Designing a minibinder against a Planctomycetia sugar binding domain

The target was the sugar binding domain of a family 2 glycosyl hydrolase from Planctomycetia.

Target sequence: MSEHPIRLRAAWEGSDPEDPSSPPFRVSLPADWRAFPWPSGRPPRRIRLSRRFGRPPGSGPAAPRARFVLDAAHGVRSIAFNGEPLRWREPSPGCLRAELPELAARNEIVVEIELPPAPASAWGEAAIVFGDPPATGGRDD

Starting binder sequence: MTEAQIKAEVVAALFENFWELKKTPEIKIPDYDDDNREVTGVSLSSPEPGKLVGEARMKLKPSNRLVTVRLTFDEKDGRLTFEKIKLLGVEKLQ

The predicted pose of the binder on its target:
């Protein structure tokens, strides 16, 4: 086994970055932002999502690199890893990929999004992917 | 907070912090995937003022094991702050 996705569905913590007085909430991804029971009765313009995760066993210093994968995720404005901006690519709309620096014992991904007025019914397929670099045609030593 | 809300916070903390149990040889890499873990029960207690303890039972589908985990929280002003997670037991399912 050269690659293992670890899906991050449960336990996301959300907040409205434009209303500090509003309480944080828990949400599972993928999310239906329209159906979510917002206190105001409607989704906010922006959502900040945070998920903590760790370093799985067998991931010592020679272990394969980790990548953050986020699909069905339109409107992403920023991604941070352990408090630092993360460089990411969007090879197709709503599909984001970012190489992670070396994982600490405890890690946090933070994603900030801007929602359209009528967001899709299933937002965000998130995973941390551990394993070898992407395969290329013909591996030269 | 209602009891249901408290249990939901315990479950969220369990999912976020499960990998703290990484020195447990019975727990394998696929068990860390959220889709492969199923919480089957949560019980709550308050052993002293300002503390909340959740004991959760969770099935690890790939390894076919049931884990019992204790999560400890500080409780202040109606809010819970995760403190620590501890594995209490691992049981192989038949």
């Amino acid at each position: 086994m050269s690659e293992h996705p670890i899906r991050l569905r449960a336990a996301w913590e959300g907040s409205d970055p434009e209303d500090p007085s509003s309480p944080p909430f828990r949400v599972s991804l993928p999310a239906d932002w329209r159906a979510f029971p917002w206190p105001s009765g409607r989704p906010p313009r922006r959502i900040r999502l945070s998920r903590r995760f760790g370093r799985p066993p067998g991931s010592g210093p020679a272990a394969p690199r980790a990548r953050f994968v986020l699909d069905a995720a339109h409107g992403v404005r920023s991604i941070a890893f352990n408090g630092e901006p993360l460089r990411w690519r969007e090879p197709s709309p709503g599909c984001l990929r970012a190489e992670l620096p070396e994982l600490a014992a405890r890690n946090e991904i933070v994603v900030e999004i801007e929602l359209p007025p009528a967001p899709a019914s299933a937002w965000g397929e998130a995973a941390i992917v551990f394993g070898d670099p992407p395969a290329t045609g013909g591996r030269d030593d | 907070m209602t009891e249901a809300q408290i249990k939901a916070e315990v479950v969220a903390a369990l999912f976020e912090n499960f990998w703290e149990l990484k020195k447990t040889p019975e727990i394998k890499i696929p068990d860390y995937d959220d889709d492969n873990r199923e919480v089957t029960g949560v019980s709550l207690s308050s052993p002293e003022p300002g503390k909340l303890v959740g004991e959760a039972r969770m099935k690890l589908k790939p390894s076919n094991r049931l884990v019992t985990v204790r999560l400890t929280f500080d409780e202040k002003d109606g809010r819970l702050t995760f403190e620590k997670i501890k594995l209490l037991g691992v049981e192989k399912l038949q």

Every structure here was modeled, so each effect on binding is a prediction and not a measurement.

We began with a mutant that changed the binder's Glu9 to Val and Asp34 to Gln. Where these replacements were made, predicted affinity fell steeply. Glu9, in the first helix, had formed a salt bridge with target Arg26. Asp34, in a loop, had lain along target Arg7 to Arg9, hydrogen bonded to the backbone at Arg7, Arg9 and Ala10, and paired with Arg51. Two negative charges were gone, and the mutant could not be placed reliably on the target.

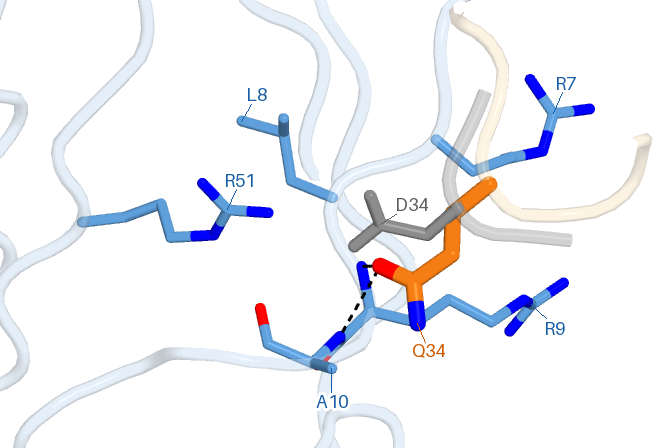
Asp34 to Gln, with the old side chain in gray, the new one in orange, and target Arg7 to Ala10 and Arg51 in blue. Only one of the repeated predictions is pictured each time, with dashes for its possible hydrogen bonds; a bond that most other predictions lack is treated as absent in the text.

Carrying Glu9 to Trp and Asp33 to Leu, the binder was predicted to interact far more weakly than the starting design. Asp33 had touched target Ile6 and held Arg7 by both a salt bridge and a hydrogen bond to its backbone. A leucine side chain can form neither bond, and tryptophan cannot make a salt bridge with Arg26. No convincing complex emerged, and either replacement could have been responsible.

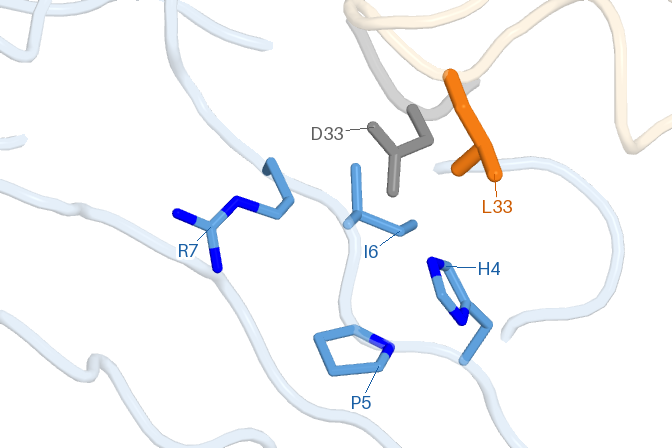
Asp33 to Leu, beside target His4 to Arg7.

Relative to the starting design, Asp34 to Gln alone was predicted to bind far worse. This one replacement was enough to leave the binding arrangement uncertain. Glutamine is longer and neutral, so I infer that the site favored a short carboxylate, able to accept backbone hydrogen bonds while pairing with target Arg51.

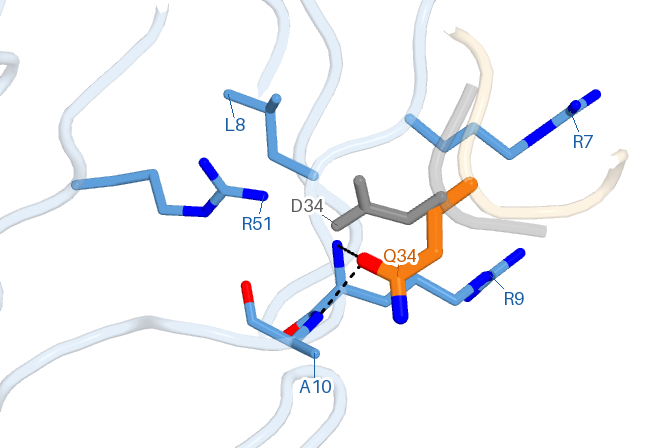
Asp34 to Gln, near target Arg7 to Ala10 and Arg51.

With Tyr32 to Phe and Asp33 to Arg, modeled affinity dropped sharply. Tyr32 had rested against target Ile6 and Pro57, and phenylalanine kept its ring, while arginine reversed the charge that had faced target Arg7. Repulsion seems the likelier cause, but there was no dependable model of the complex to check.

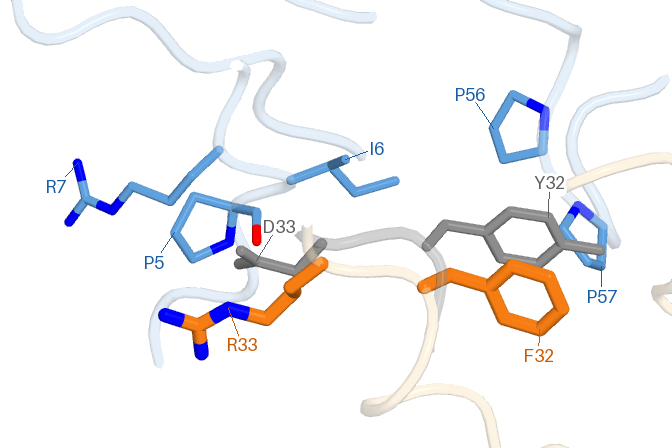
Asp33 to Arg and Tyr32 to Phe, with target Pro5 to Arg7, Pro56 and Pro57.

A mutant carrying Lys22 to Leu, Asp33 to Thr and Asp34 to Gln was expected to form a much weaker interaction than the starting design. Lys22 had touched target Pro57, and the two aspartates had paired with Arg7 and Arg51. The binder found no settled position. Since Gln34 had done that by itself, we learned little about the other two replacements.

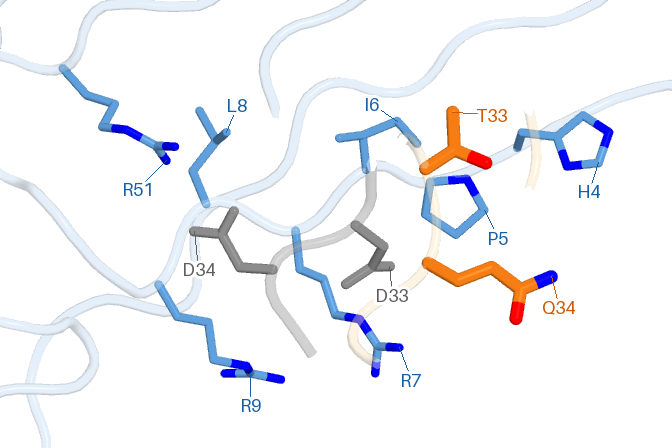
Asp34 to Gln and Asp33 to Thr, laid onto the earlier design's pose near target His4 to Arg9 and Arg51.

Compared with the starting design, Glu16 to Asp with Lys22 to Glu was predicted to bind worse. From the first helix, Glu16 had touched target Ala11 and Arg52 and formed a salt bridge with Arg26. The shorter aspartate paired with Arg52 instead and lost the other two. Glu22 no longer held Pro57, and the binder's Ala12 came away from Ala11. Reach may have mattered as well as charge at position 16, though the two replacements were not separated.

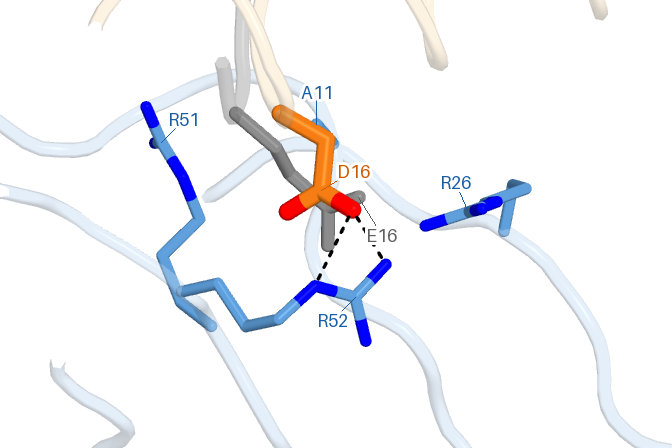
Glu16 to Asp, among target Ala11, Arg26, Arg51 and Arg52.

Where the binder's Ile27 was changed to Met, computed affinity slipped. Neither loop residue made lasting contact with the target, but the interface shifted. The binder's Trp19 left target Phe53, gaining Pro57 and a hydrogen bond to the Gly54 backbone. Its Asn17 bonded to target Arg106, Asp33 lost Ile6, and Arg37 moved away from Arg51. These mixed changes did not clearly explain the result.

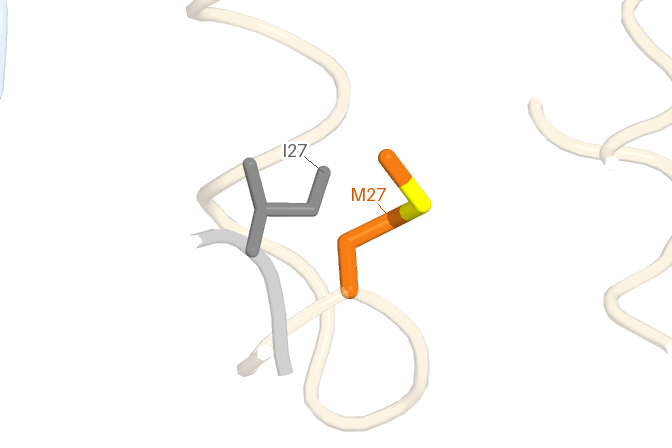
Ile27 to Met, with no target residue close enough to draw.

Carrying Glu16 to Leu, Tyr32 to Asn and Asp35 to Asn, the binder had a far weaker predicted interaction than the starting design, and no trustworthy placement. Asp35, in the loop, had formed salt bridges with both target Arg7 and Arg9. Those went along with the charge facing Arg26 and the ring against Ile6 and Pro57, so I cannot single out one loss.

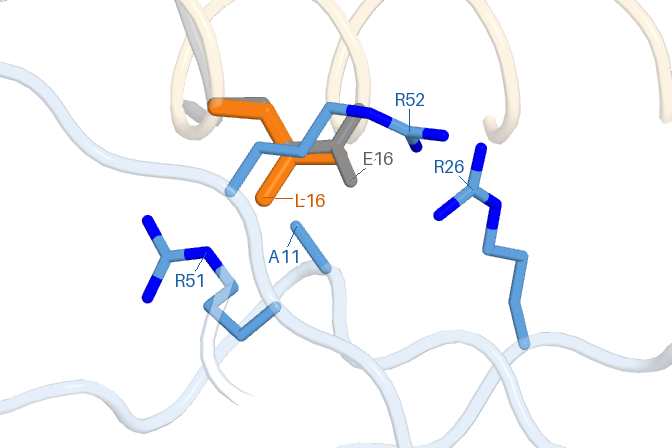
Glu16 to Leu, laid onto the earlier design's pose near target Ala11, Arg26, Arg51 and Arg52.

Relative to the starting design, Asp33 to Tyr was expected to bind far worse. A bulky neutral ring had replaced the small acid that held target Arg7, and the complex could no longer be modeled with confidence. Together with the leucine, arginine and threonine mutants, this suggested that position 33 needed negative charge, small size or both.

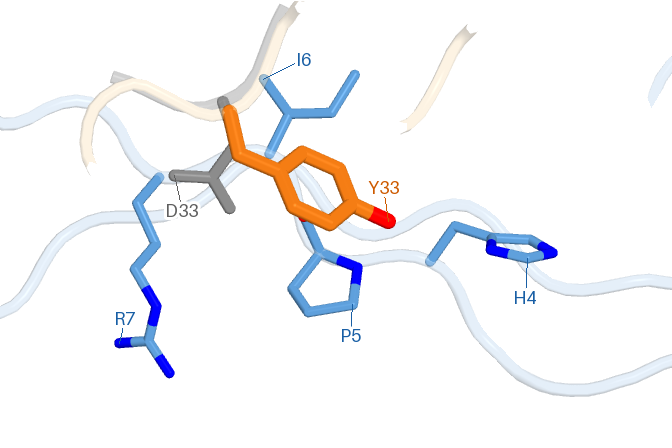
Asp33 to Tyr, beside target His4 to Arg7.

When the binder's Ala12 went to Leu and Glu16 to Gln, predicted affinity declined. Leu12 touched target Ala11 and Arg26, as alanine had. Gln16 hydrogen bonded to Arg52 and the Ala11 backbone but gave up the salt bridge to Arg26. All three mutants at position 16 had now removed that pairing and fared worse, which hinted at its value, although each carried other replacements.

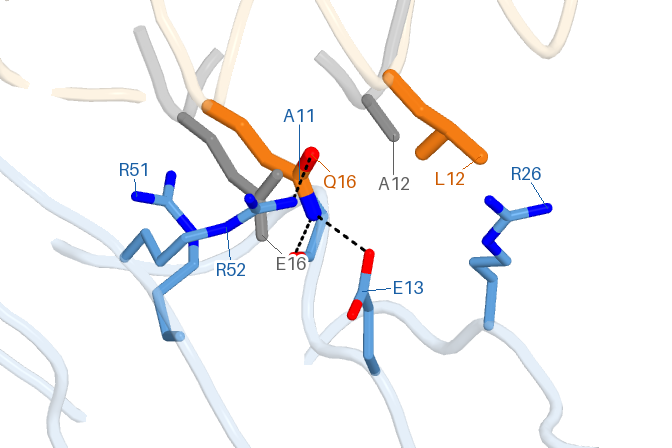
Glu16 to Gln and Ala12 to Leu, with target Ala11, Glu13, Arg26, Arg51 and Arg52.

With Phe15 to Leu, Glu20 to Asp and Tyr32 to Arg, the binder's modeled interaction was much weaker than that of the starting design. In the helix, Leu15 kept the contact with target Ala10 and added Ala11, while Asp20 preserved the salt bridge to Arg106. Arg32, however, lost both Ile6 and Pro57. I suspect that exchanging a ring for a positive charge suited this arginine-rich surface poorly, but that replacement was not tested alone.

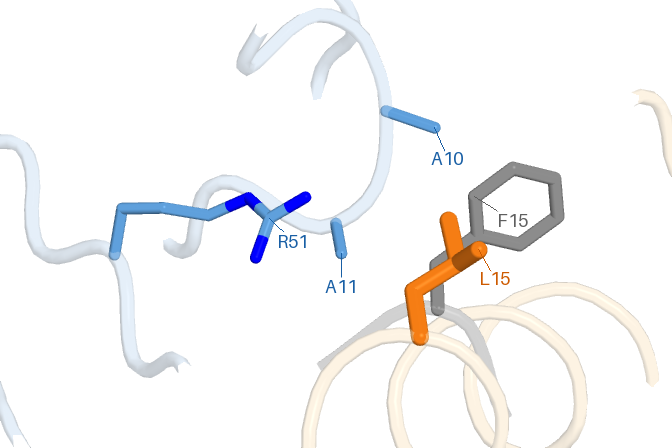
Phe15 to Leu, near target Ala10, Ala11 and Arg51.

Against the starting design, Leu44 to Val with Lys84 to Glu was predicted to bind better, and this mutant became the best design so far. Both positions lay in binder strands and had no stable target contact before or after, so contacts did not explain the gain. Valine suits strands, and a more negative binder might suit the target's arginines, but both ideas are conjecture.

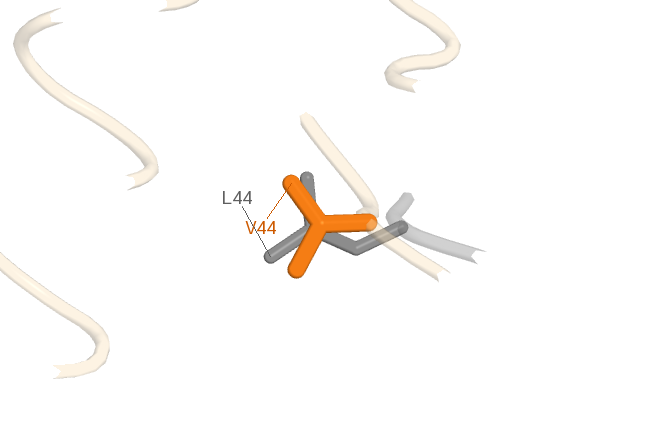
Leu44 to Val, with no target residue near enough to draw.

Where Lys22 to Gln was made in that new design, predicted affinity was roughly preserved. The loop lysine had by then lost its steady contact with the target. Glutamine touched Pro57 and hydrogen bonded to the Arg55 backbone, yet these additions brought no clear benefit, and the best design so far stayed as it was.

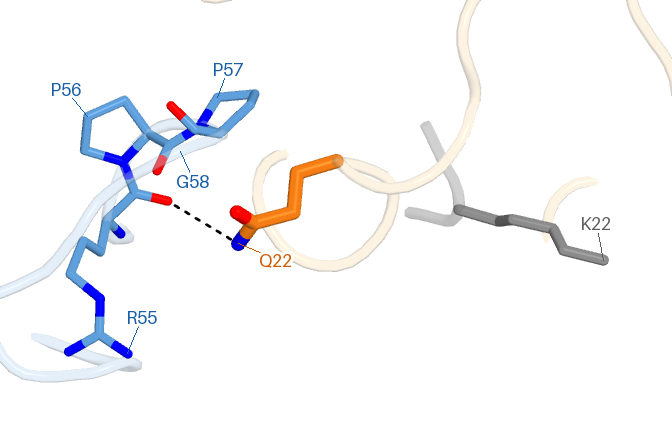
Lys22 to Gln, with the old binder laid onto the new pose beside target Arg55 to Gly58.

Carrying Lys22 to Gln, Arg37 to Lys and Val67 to Ile, the binder was predicted to interact more strongly than the best design so far, and all three replacements were kept. Gln22 again met target Arg55 and Pro57. Arg37, in the first strand, had sat near the like charge of target Arg51, whereas the shorter lysine stayed clear. Position 67, in the third strand, made no regular target contact either way. Because Gln22 alone had changed little, relief of repulsion is a plausible explanation, though Ile67 or the combination could have contributed.

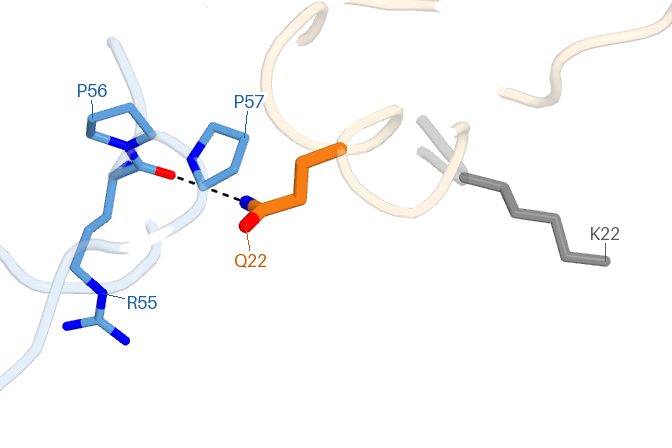
Lys22 to Gln, with the old binder laid onto the new pose near target Arg55 to Pro57.

Relative to that best design so far, Pro30 to Gly was expected to bind better, and it too was carried forward. Neither residue held the target consistently, so the contacts offered no explanation. Glycine permits backbone shapes that proline forbids, and it may have let the binder loop leading to Tyr32 and the aspartates settle more comfortably.

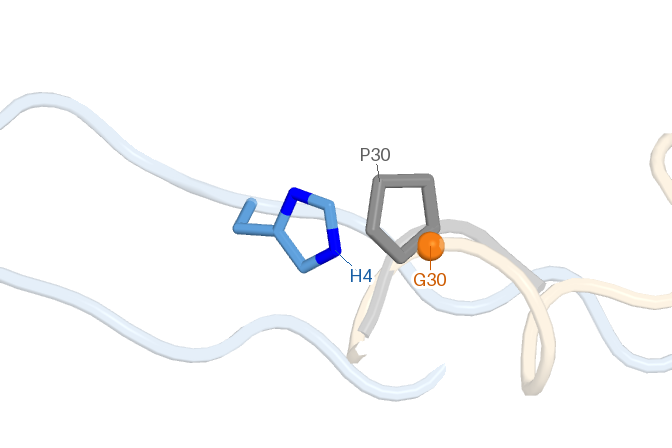
Pro30 to Gly, near target His4.

When Asp33 to Glu was made in the best design so far, computed affinity fell. Glutamate kept the salt bridge and hydrogen bond to target Arg7 but lost Ile6. Its neighbor Asp34 lost its contact and backbone hydrogen bond with Arg7, and the binder's Glu9 stopped resting against Arg26. Since the charge was unchanged, the extra methylene probably pushed the loop out of its close fit.

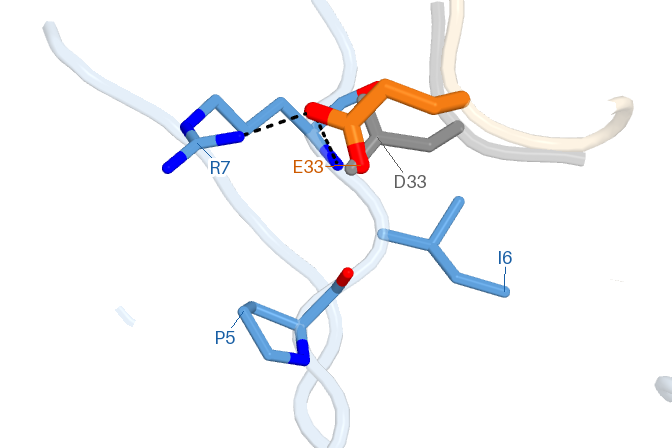
Asp33 to Glu, beside target Pro5 to Arg7.

The best design overall therefore combined Lys22 to Gln, Pro30 to Gly, Arg37 to Lys, Leu44 to Val, Val67 to Ile and Lys84 to Glu. Its interface was modeled with confidence, and it was predicted to bind far better than the starting design.

Final binder sequence: MTEAQIKAEVVAALFENFWELQKTPEIKIGDYDDDNKEVTGVSVSSPEPGKLVGEARMKLKPSNRLITVRLTFDEKDGRLTFEEIKLLGVEKLQ

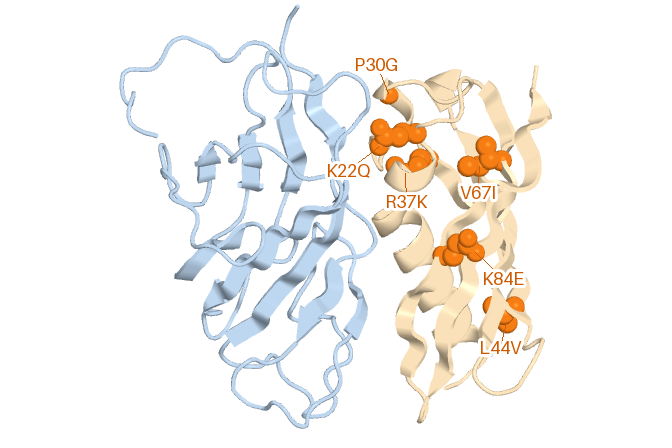
The final complex, with the target in pale blue, the binder in pale orange and the side chains that differ from the start as orange spheres.

So what did this target want? The predictions favored short acids in the binder loop, most clearly Asp33 against target Arg7 and Asp34 against Arg51 and the nearby backbone, with Asp35 between Arg7 and Arg9. In the helix, the best design kept Glu9 and Glu16 facing Arg26, and Glu20 facing Arg106. Nonpolar contact came from binder Ala12 and Phe15 at target Ala11 and Ala10, Trp19 along Phe53 to Pro56, Ile29 at Pro56, and the Tyr32 ring against Ile6 and Pro57. Neutral, polar Gln22 fitted beside the Arg55 backbone. The models argued against neutralizing or lengthening Asp33 and Asp34 and, less firmly, against removing the other acids or bringing positive charge near the target's arginines. The predicted gains came with that core left intact, mostly through replacements at positions that made no steady contact with the target.